Mutating a minibinder against SdhE

The target was the FAD assembly factor SdhE from Candidatus Tenderia electrophaga.

Target sequence: MSAEPDLNQATKSRLQWRCRRGMLELDLLLQPFVERRYDHLSAEEKQQFHALLDFQDQELLECLMLQKPPEDETLNDIIRKVRNTV

Starting binder sequence: SKKKKARKKRRRQIRKQIKILQKLLRKLQRRLRRARRAMNQPPQPPPDPDDPPPKPSGGGAGAATATIRRQERAIKRLVKMIQPNQKELKKLS

Predicted structure:
Amino acid sequence: MSAEPDLNQATKSRLQWRCRRGMLELDLLLQPFVERRYDHLSAEEKQQFHALLDFQDQELLECLMLQKPPEDETLNDIIRKVRNTV
Amino acid sequence: SKKKKARKKRRRQIRKQIKILQKLLRKLQRRLRRARRAMNQPPQPPPDPDDPPPKPSGGGAGAATATIRRQERAIKRLVKMIQPNQKELKKLS
Repeated sequence: MSAEPDLNQATKSRLQWRCRRGMLELDLLLQPFVERRYDHLSAEEKQQFHALLDFQDQELLECLMLQKPPEDETLNDIIRKVRNTV
Repeated sequence: SKKKKARKKRRRQIRKQIKILQKLLRKLQRRLRRARRAMNQPPQPPPDPDDPPPKPSGGGAGAATATIRRQERAIKRLVKMIQPNQKELKKLS
């Protein structure tokens, strides 16, 4: 399949909509990441970012801003990349 | 030991986290200053095409007040996160 990555690439504005959270500080972290770094991620990293966006706002805040490790350790690298885009 | 390495790694992470939080805090403070100026200014010329479009002012003062309060709440959350991180950094030293 060469529709690459199908949800991630074809609907970047849908991703931007998903990055609108209830906490404004999360928006300010996630939206620049999608604008600047997302297209340069590998397919695996893009899947990890989508899994990260399924978190509830409180868990996102704890992982991204309070250094809480995620239950799924494979998400550590994408979380680090999101933190560093600011 | 594994415990000592974990503490050093945790301290390094907390320092990086404080830097990120402070950068976000500065961004929010700039947005808040802009929102407050817009509330107290006469009508403005259209913004530059490179800026994001302004949201329509549906209720005028009510919508601008809500925007300001949302920004104030986010700033308060960021400040509350920075202080415990600084305390934790001291405990890990």

Nothing here was measured: the structures were predicted, and every binding outcome was inferred from them.

Step 1 mutated binder Leu24 to Phe and Leu78 to Tyr, and predicted affinity was far lower than for the starting design, which remained the incumbent. Leu24, on the first helix, had rested against target Leu28 and Val86, and Leu78, on the second, against target Glu25. The variant could not be placed reliably on the target, perhaps because one or both rings were too bulky.

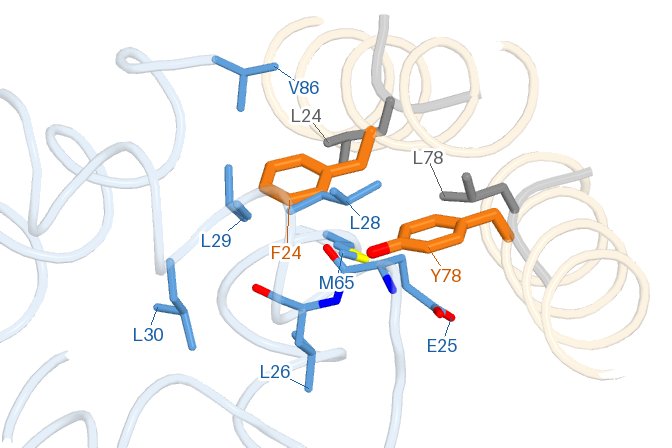
Leu24 to Phe and Leu78 to Tyr overlaid on the earlier pose, with old side chains gray, new ones orange, and target residues, including Glu25, Leu28 and Val86, blue. These views use one predicted model apiece and draw its polar contacts as dashes; a bond that most other predictions lack is treated as absent in the text.

Step 2 changed Ala74 to His and Met81 to Arg on the binder's second helix, and was far inferior by the score. Ala74 had grazed target Leu24 and Glu25, while Met81 had lain against target Leu61, Met65 and Leu66. No dependable pose emerged. A charge on that hydrophobic patch and extra bulk at position 74 were both plausible causes.

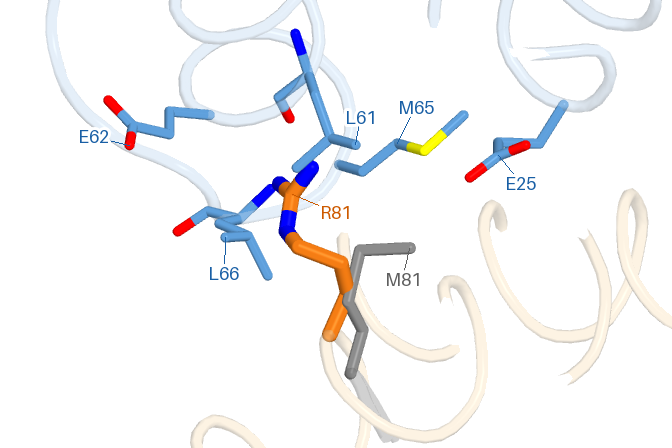
Met81 to Arg overlaid on the earlier pose, near target Leu61, Met65 and Leu66.

In step 3, binder Lys23 to Ile and Arg70 to Lys left predicted affinity about level, and neither was kept. Ile23 still touched target Val86 but lost the hydrogen bond to its backbone. Arg70 had bonded to the backbone of target Arg21, leaned on target Leu24 and formed a salt bridge with target Asp27, whereas Lys70 only skimmed the surface. These polar contacts apparently counted for little, unless the mutations offset each other.

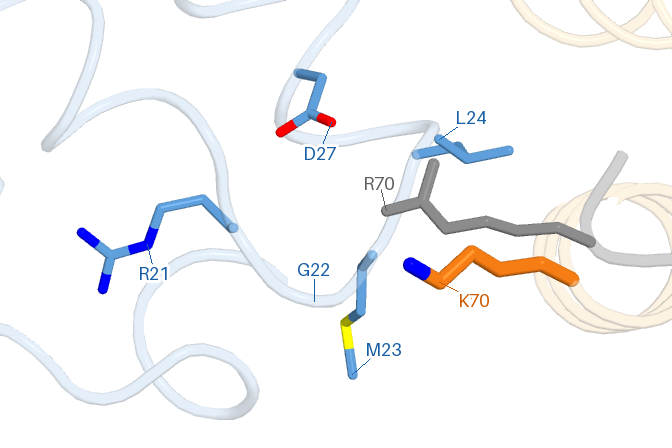
Arg70 to Lys, with target Arg21, Leu24 and Asp27.

Step 4 mutated binder Met81 to Ile and Asn85 to Tyr. The variant was predicted to bind more tightly and became the incumbent. Ile81 kept methionine's hydrophobic partners. Asn85 had hardly reached target Leu66, but the longer Tyr85 lay against target Leu66 and Gln67 and hydrogen bonded to the target backbone at Met65 and Leu66. Binder Leu24 also gained contact with target Leu29. The tyrosine's reach may have helped, though neither mutation was tested alone.

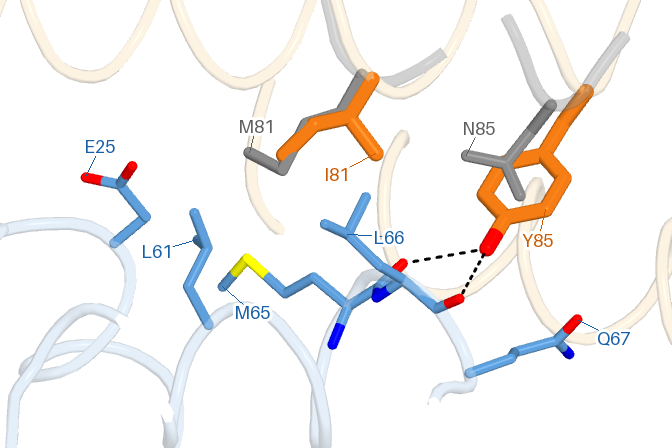
Met81 to Ile and Asn85 to Tyr, with target Leu61, Met65, Leu66 and Gln67.

With binder Leu21 to Val and Leu78 to Arg, step 5 was predicted to bind far more weakly. Leu21 had contacted target Met65, and Leu78 had lightly brushed the same residue. The variant had no trustworthy placement. Arginine may have been a poor neighbor for the nonpolar methionine, but its effect could not be separated from the valine's.

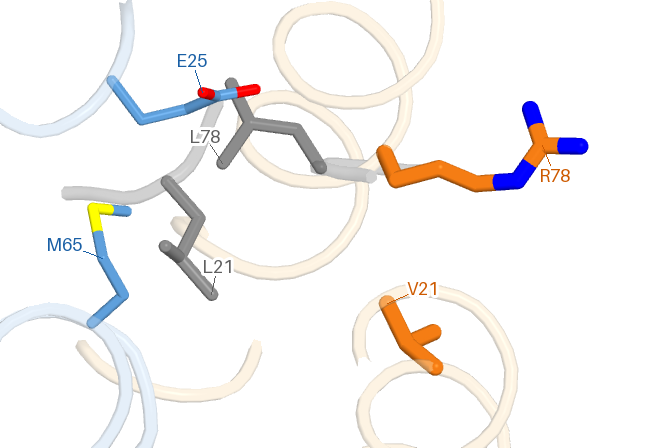
Leu78 to Arg and Leu21 to Val, with target Glu25 and Met65.

Step 6, binder Ile20 to Val and Ile81 to Val, was inferior by the score. Each side chain lost one carbon. Val20 kept target Val86 but no longer reached target Arg83, and Val81 kept target Met65 and Leu66 but fell short of target Leu61. Binder Arg77 regained packing against target Glu25, which seemingly did not make up for the thinner coverage.

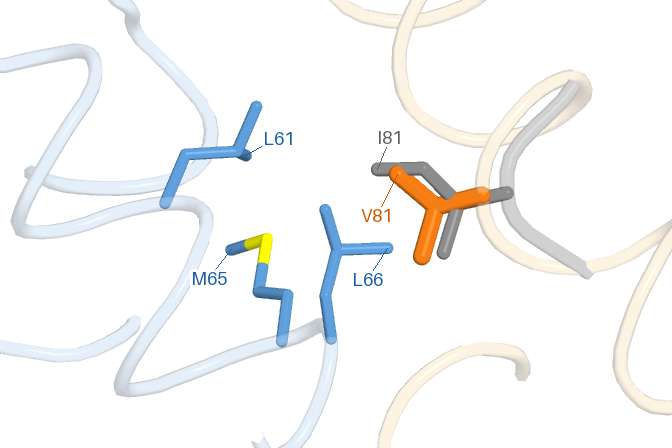
Ile81 to Val, with target Leu61, Met65 and Leu66.

Step 7 changed binder Arg10 to Gln and Ile81 to His, and predicted affinity was much lower. Position 10, on the first helix, lost its hydrogen bond to target Gln67. His81 touched target Leu61 and Leu66 but not Met65, and binder Gln17 and Ile20 also lost contacts. A polar ring probably suited the hydrophobic patch poorly, although either mutation could have contributed.

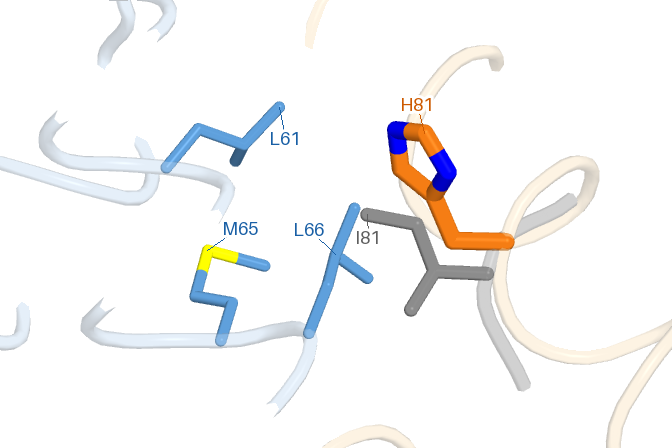
Ile81 to His, with target Leu61, Met65 and Leu66.

Binder Leu28 to Glu and Leu78 to Val made step 8 far inferior by the score. Binder Leu28, on the first helix, had sat against target Leu24 and Leu28, and the variant found no convincing pose. Burying a carboxylate between leucines would be costly, and valine favors helices less than leucine does, so both mutations were suspect.

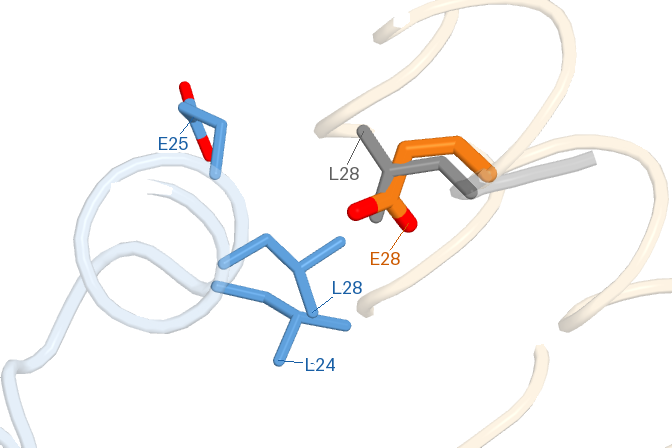
Binder Leu28 to Glu overlaid on the earlier pose, near target Leu24, Glu25 and Leu28.

Step 9 mutated binder Leu21 to Gln and Arg77 to Gln, and the design was predicted to bind much more weakly. Leu21 had covered target Met65, while Arg77, on the second helix, had lain along target Met23 and formed a salt bridge with target Glu25. The placement became uncertain, possibly because a hydrophobic contact and a charge pair were removed together.

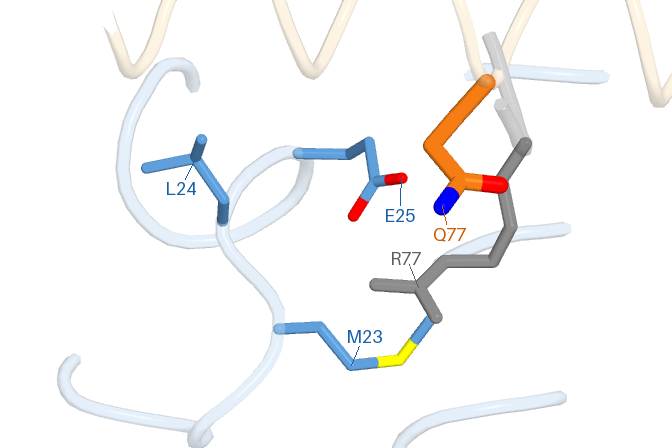
Arg77 to Gln, with target Met23, Leu24 and Glu25.

In step 10, binder Arg31 to Phe and Arg70 to His lowered predicted affinity. Phe31 met target Leu28 just as the arginine had. His70 lost the bonds to target Arg21 and Asp27 and only grazed target Gly22 and Leu24. Lys70 had lost the same interactions in step 3 without a net penalty, so the contacts did not fully explain this result.

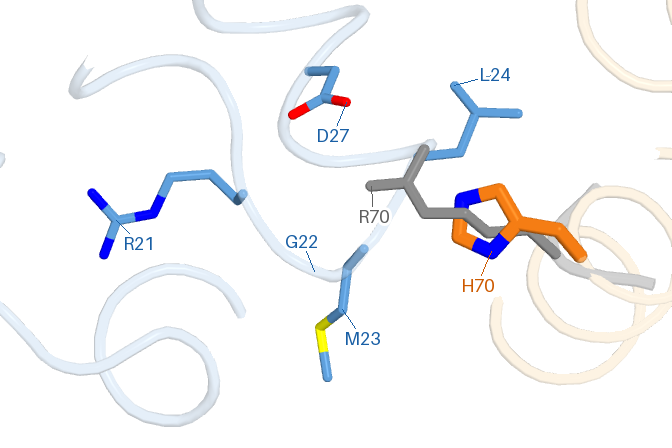
Arg70 to His, with target Arg21, Gly22, Leu24 and Asp27.

Step 11 combined binder Leu24 to Phe with Tyr85 to Trp and was inferior by the score. Phe24 kept target Leu28 and Leu29 and exchanged target Val86 for Glu25 and Met65. Trp85 made neither of tyrosine's backbone hydrogen bonds and scarcely touched target Leu66, while binder Arg10 and Gln17 lost their contacts with target Gln67. The missing hydroxyl was one possible cause, and the larger residue at position 24 another.

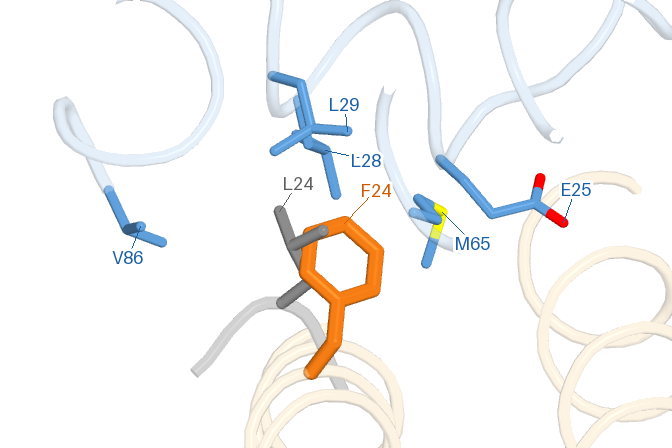
Binder Leu24 to Phe, with target Glu25, Leu28, Leu29, Met65 and Val86.

Step 12 changed binder Leu28 to Ala and Gln71 to Ala. It was superior by the score and became the incumbent. Both original residues had pressed against target Leu24, which the alanines hardly reached. Their neighbors adjusted: binder Lys27 met target Leu28, binder Arg31 moved from target Leu28 to Leu24, and binder Ala74 settled against that same Leu24. The smaller side chains may have let the helices seat more closely around this leucine.

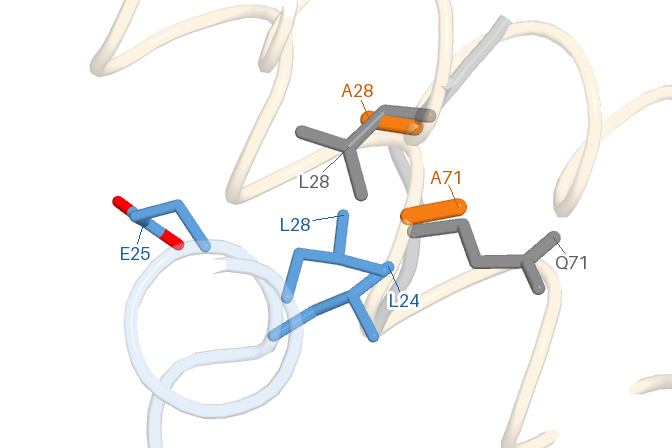
Binder Leu28 to Ala and Gln71 to Ala, with target Leu24, Glu25 and Leu28.

After binder Ala74 to Val and Arg77 to Met in step 13, predicted affinity was far lower. Ala74 had fitted against target Leu24 and Glu25, and Arg77 had paired with that glutamate. No reliable complex was obtained. A branched residue may have crowded the first site, and methionine could not supply a salt bridge at the second.

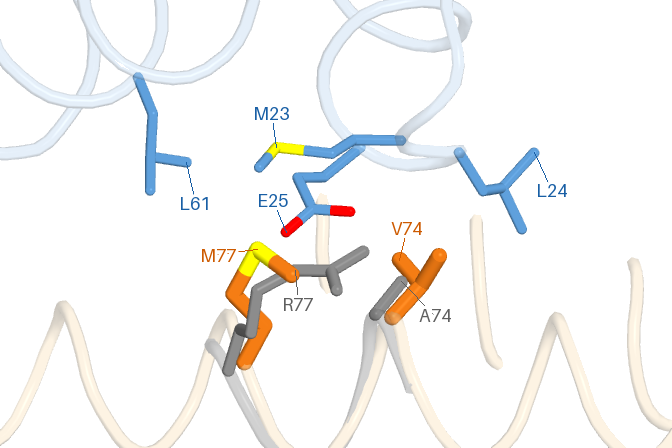
Arg77 to Met and Ala74 to Val overlaid on the earlier pose, near target Met23, Leu24 and Glu25.

Step 14, binder Ala28 to Leu and Ala74 to Asn, was predicted to bind far more weakly. Binder Leu28 contacted target Leu24, Glu25 and Met65, and Asn74 hydrogen bonded to target Glu25, but the whole pose shifted. Binder Arg77 gained a salt bridge with target Glu62, while binder Arg10 and Gln17 lost hydrogen bonds to target Gln67 and the backbone of Leu64 and Met65. The added bulk probably displaced the binder.

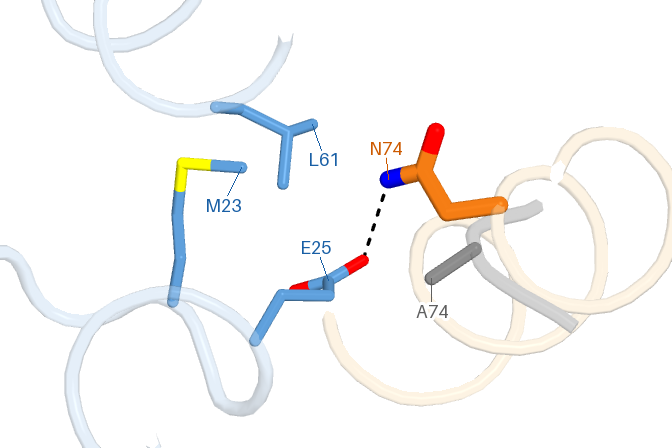
Ala74 to Asn, with the old binder overlaid on the new pose near target Met23, Glu25 and Leu61.

Step 15 paired binder Arg10 to Gln with Ala74 to Thr and was inferior by the score. Thr74 kept alanine's partners and added a hydrogen bond to target Glu25. Position 10 again lost target Gln67, and despite some gains elsewhere, binder Ile20 and Ile81 lost target Val86 and Leu61, respectively. Even modest growth at position 74 may have disturbed the fit, though Gln10 confounded that reading.

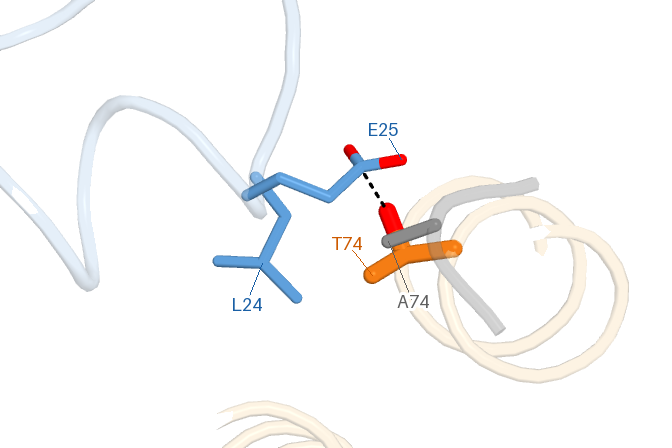
Ala74 to Thr, with target Leu24 and Glu25.

In step 16, binder Gln13 to Glu and Arg70 to Lys were comparable to the incumbent by the score and were not adopted. Position 13 gave up only a marginal contact with target Gln67. This time Lys70 preserved the bonds to target Arg21 and Asp27, suggesting that either positive residue could serve. A few contacts lost elsewhere had no evident cost.

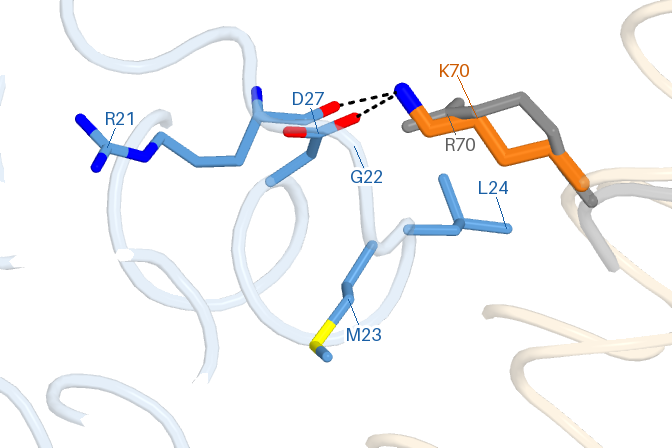
Arg70 to Lys, with target Arg21, Gly22, Met23, Leu24 and Asp27.

Step 17 mutated Gln17 to Met and Leu21 to Val on the binder's first helix. Predicted affinity was higher, and the variant became the incumbent. Gln17 had hydrogen bonded to the target backbone at Leu64 and Met65. Met17 gave up those bonds, kept target Gln67 and added packing against target Met65 and Arg83, while Val21 still reached that Met65. Broader nonpolar coverage may have outweighed the losses, which included binder Tyr85's bond to target Leu66. Valine's acceptance here also pointed toward Arg78 as the trouble in step 5.

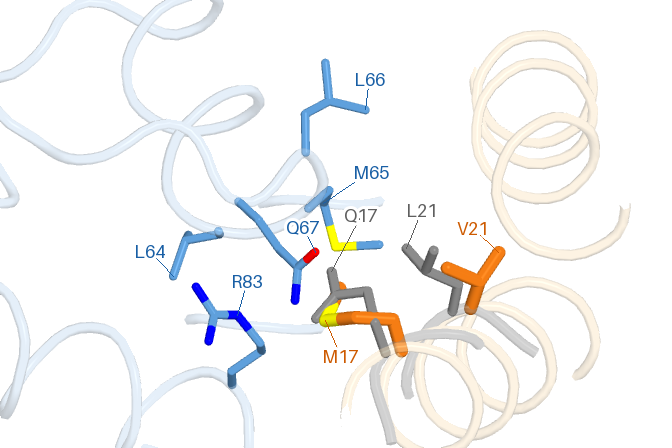
Gln17 to Met and Leu21 to Val, with target Leu64, Met65, Gln67 and Arg83.

Step 18 changed binder Leu24 to Tyr and Tyr85 to Phe, and was far inferior by the score. Tyr24 retained leucine's partners, target Leu28, Leu29, Met65 and Val86, although binder Lys27 lost target Leu28. Phe85, lacking the hydroxyl, lost both the bond to the backbone of target Met65 and the contact with target Gln67. As in step 11, the effects of positions 24 and 85 could not be separated.

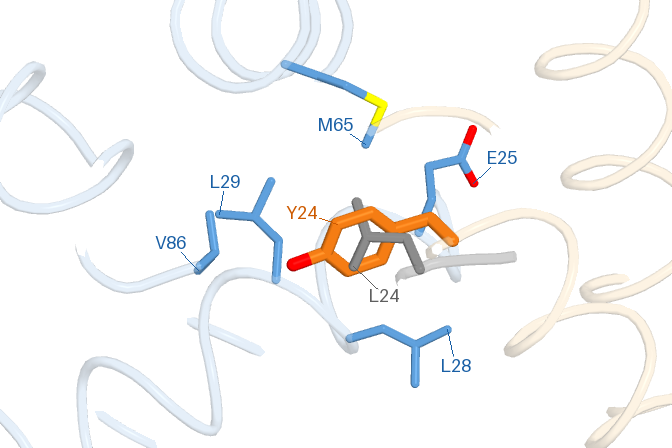
Binder Leu24 to Tyr, with target Leu28, Leu29, Met65 and Val86.

The best design overall came from step 17 and was predicted to bind far more tightly than the start, with a confidently modelled interface. It carried Gln17 to Met, Leu21 to Val, Leu28 to Ala, Gln71 to Ala, Met81 to Ile and Asn85 to Tyr.

Final binder sequence: SKKKKARKKRRRQIRKMIKIVQKLLRKAQRRLRRARRAMNQPPQPPPDPDDPPPKPSGGGAGAATATIRRAERAIKRLVKIIQPYQKELKKLS

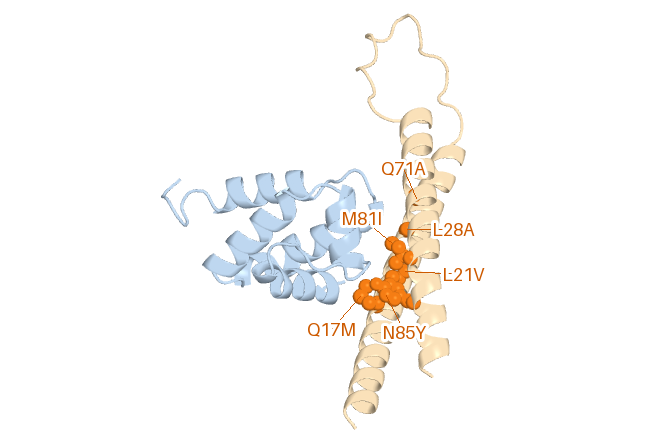
The whole final complex, with the target pale blue, the binder pale orange, and side chains that differ from the start as orange spheres.

The predictions favored a binder that covered target Met65 and its neighbors with nonpolar, nonaromatic side chains. Binder Met17, Val21, Leu24 and Ile81 all converged on that methionine, with Leu24 extending to target Leu28, Leu29 and Val86, and Ile81 to target Leu61 and Leu66. Binder Ile20 and Leu78 added packing alongside. Around target Leu24, the preference was for small residues, with alanine at binder positions 28, 71 and 74. The favored polar contacts ran from binder Tyr85 to the backbone of target Met65, from binder Arg77 to target Glu25, and from binder Arg10 to target Gln67. Binder position 70, facing target Asp27, accepted either arginine or lysine.

Because mutations came in pairs, each preference remained an inference. With that limit, the predictions argued against aromatic rings at binder position 24, an acid at 28, anything larger than alanine at 74, and charged, polar or shorter residues than isoleucine at 81. They also disfavored neutralizing binder Arg10 or Arg77 and replacing Leu78 or Tyr85. Overall, they favored a close hydrophobic fit over extra hydrogen bonds bought with added bulk.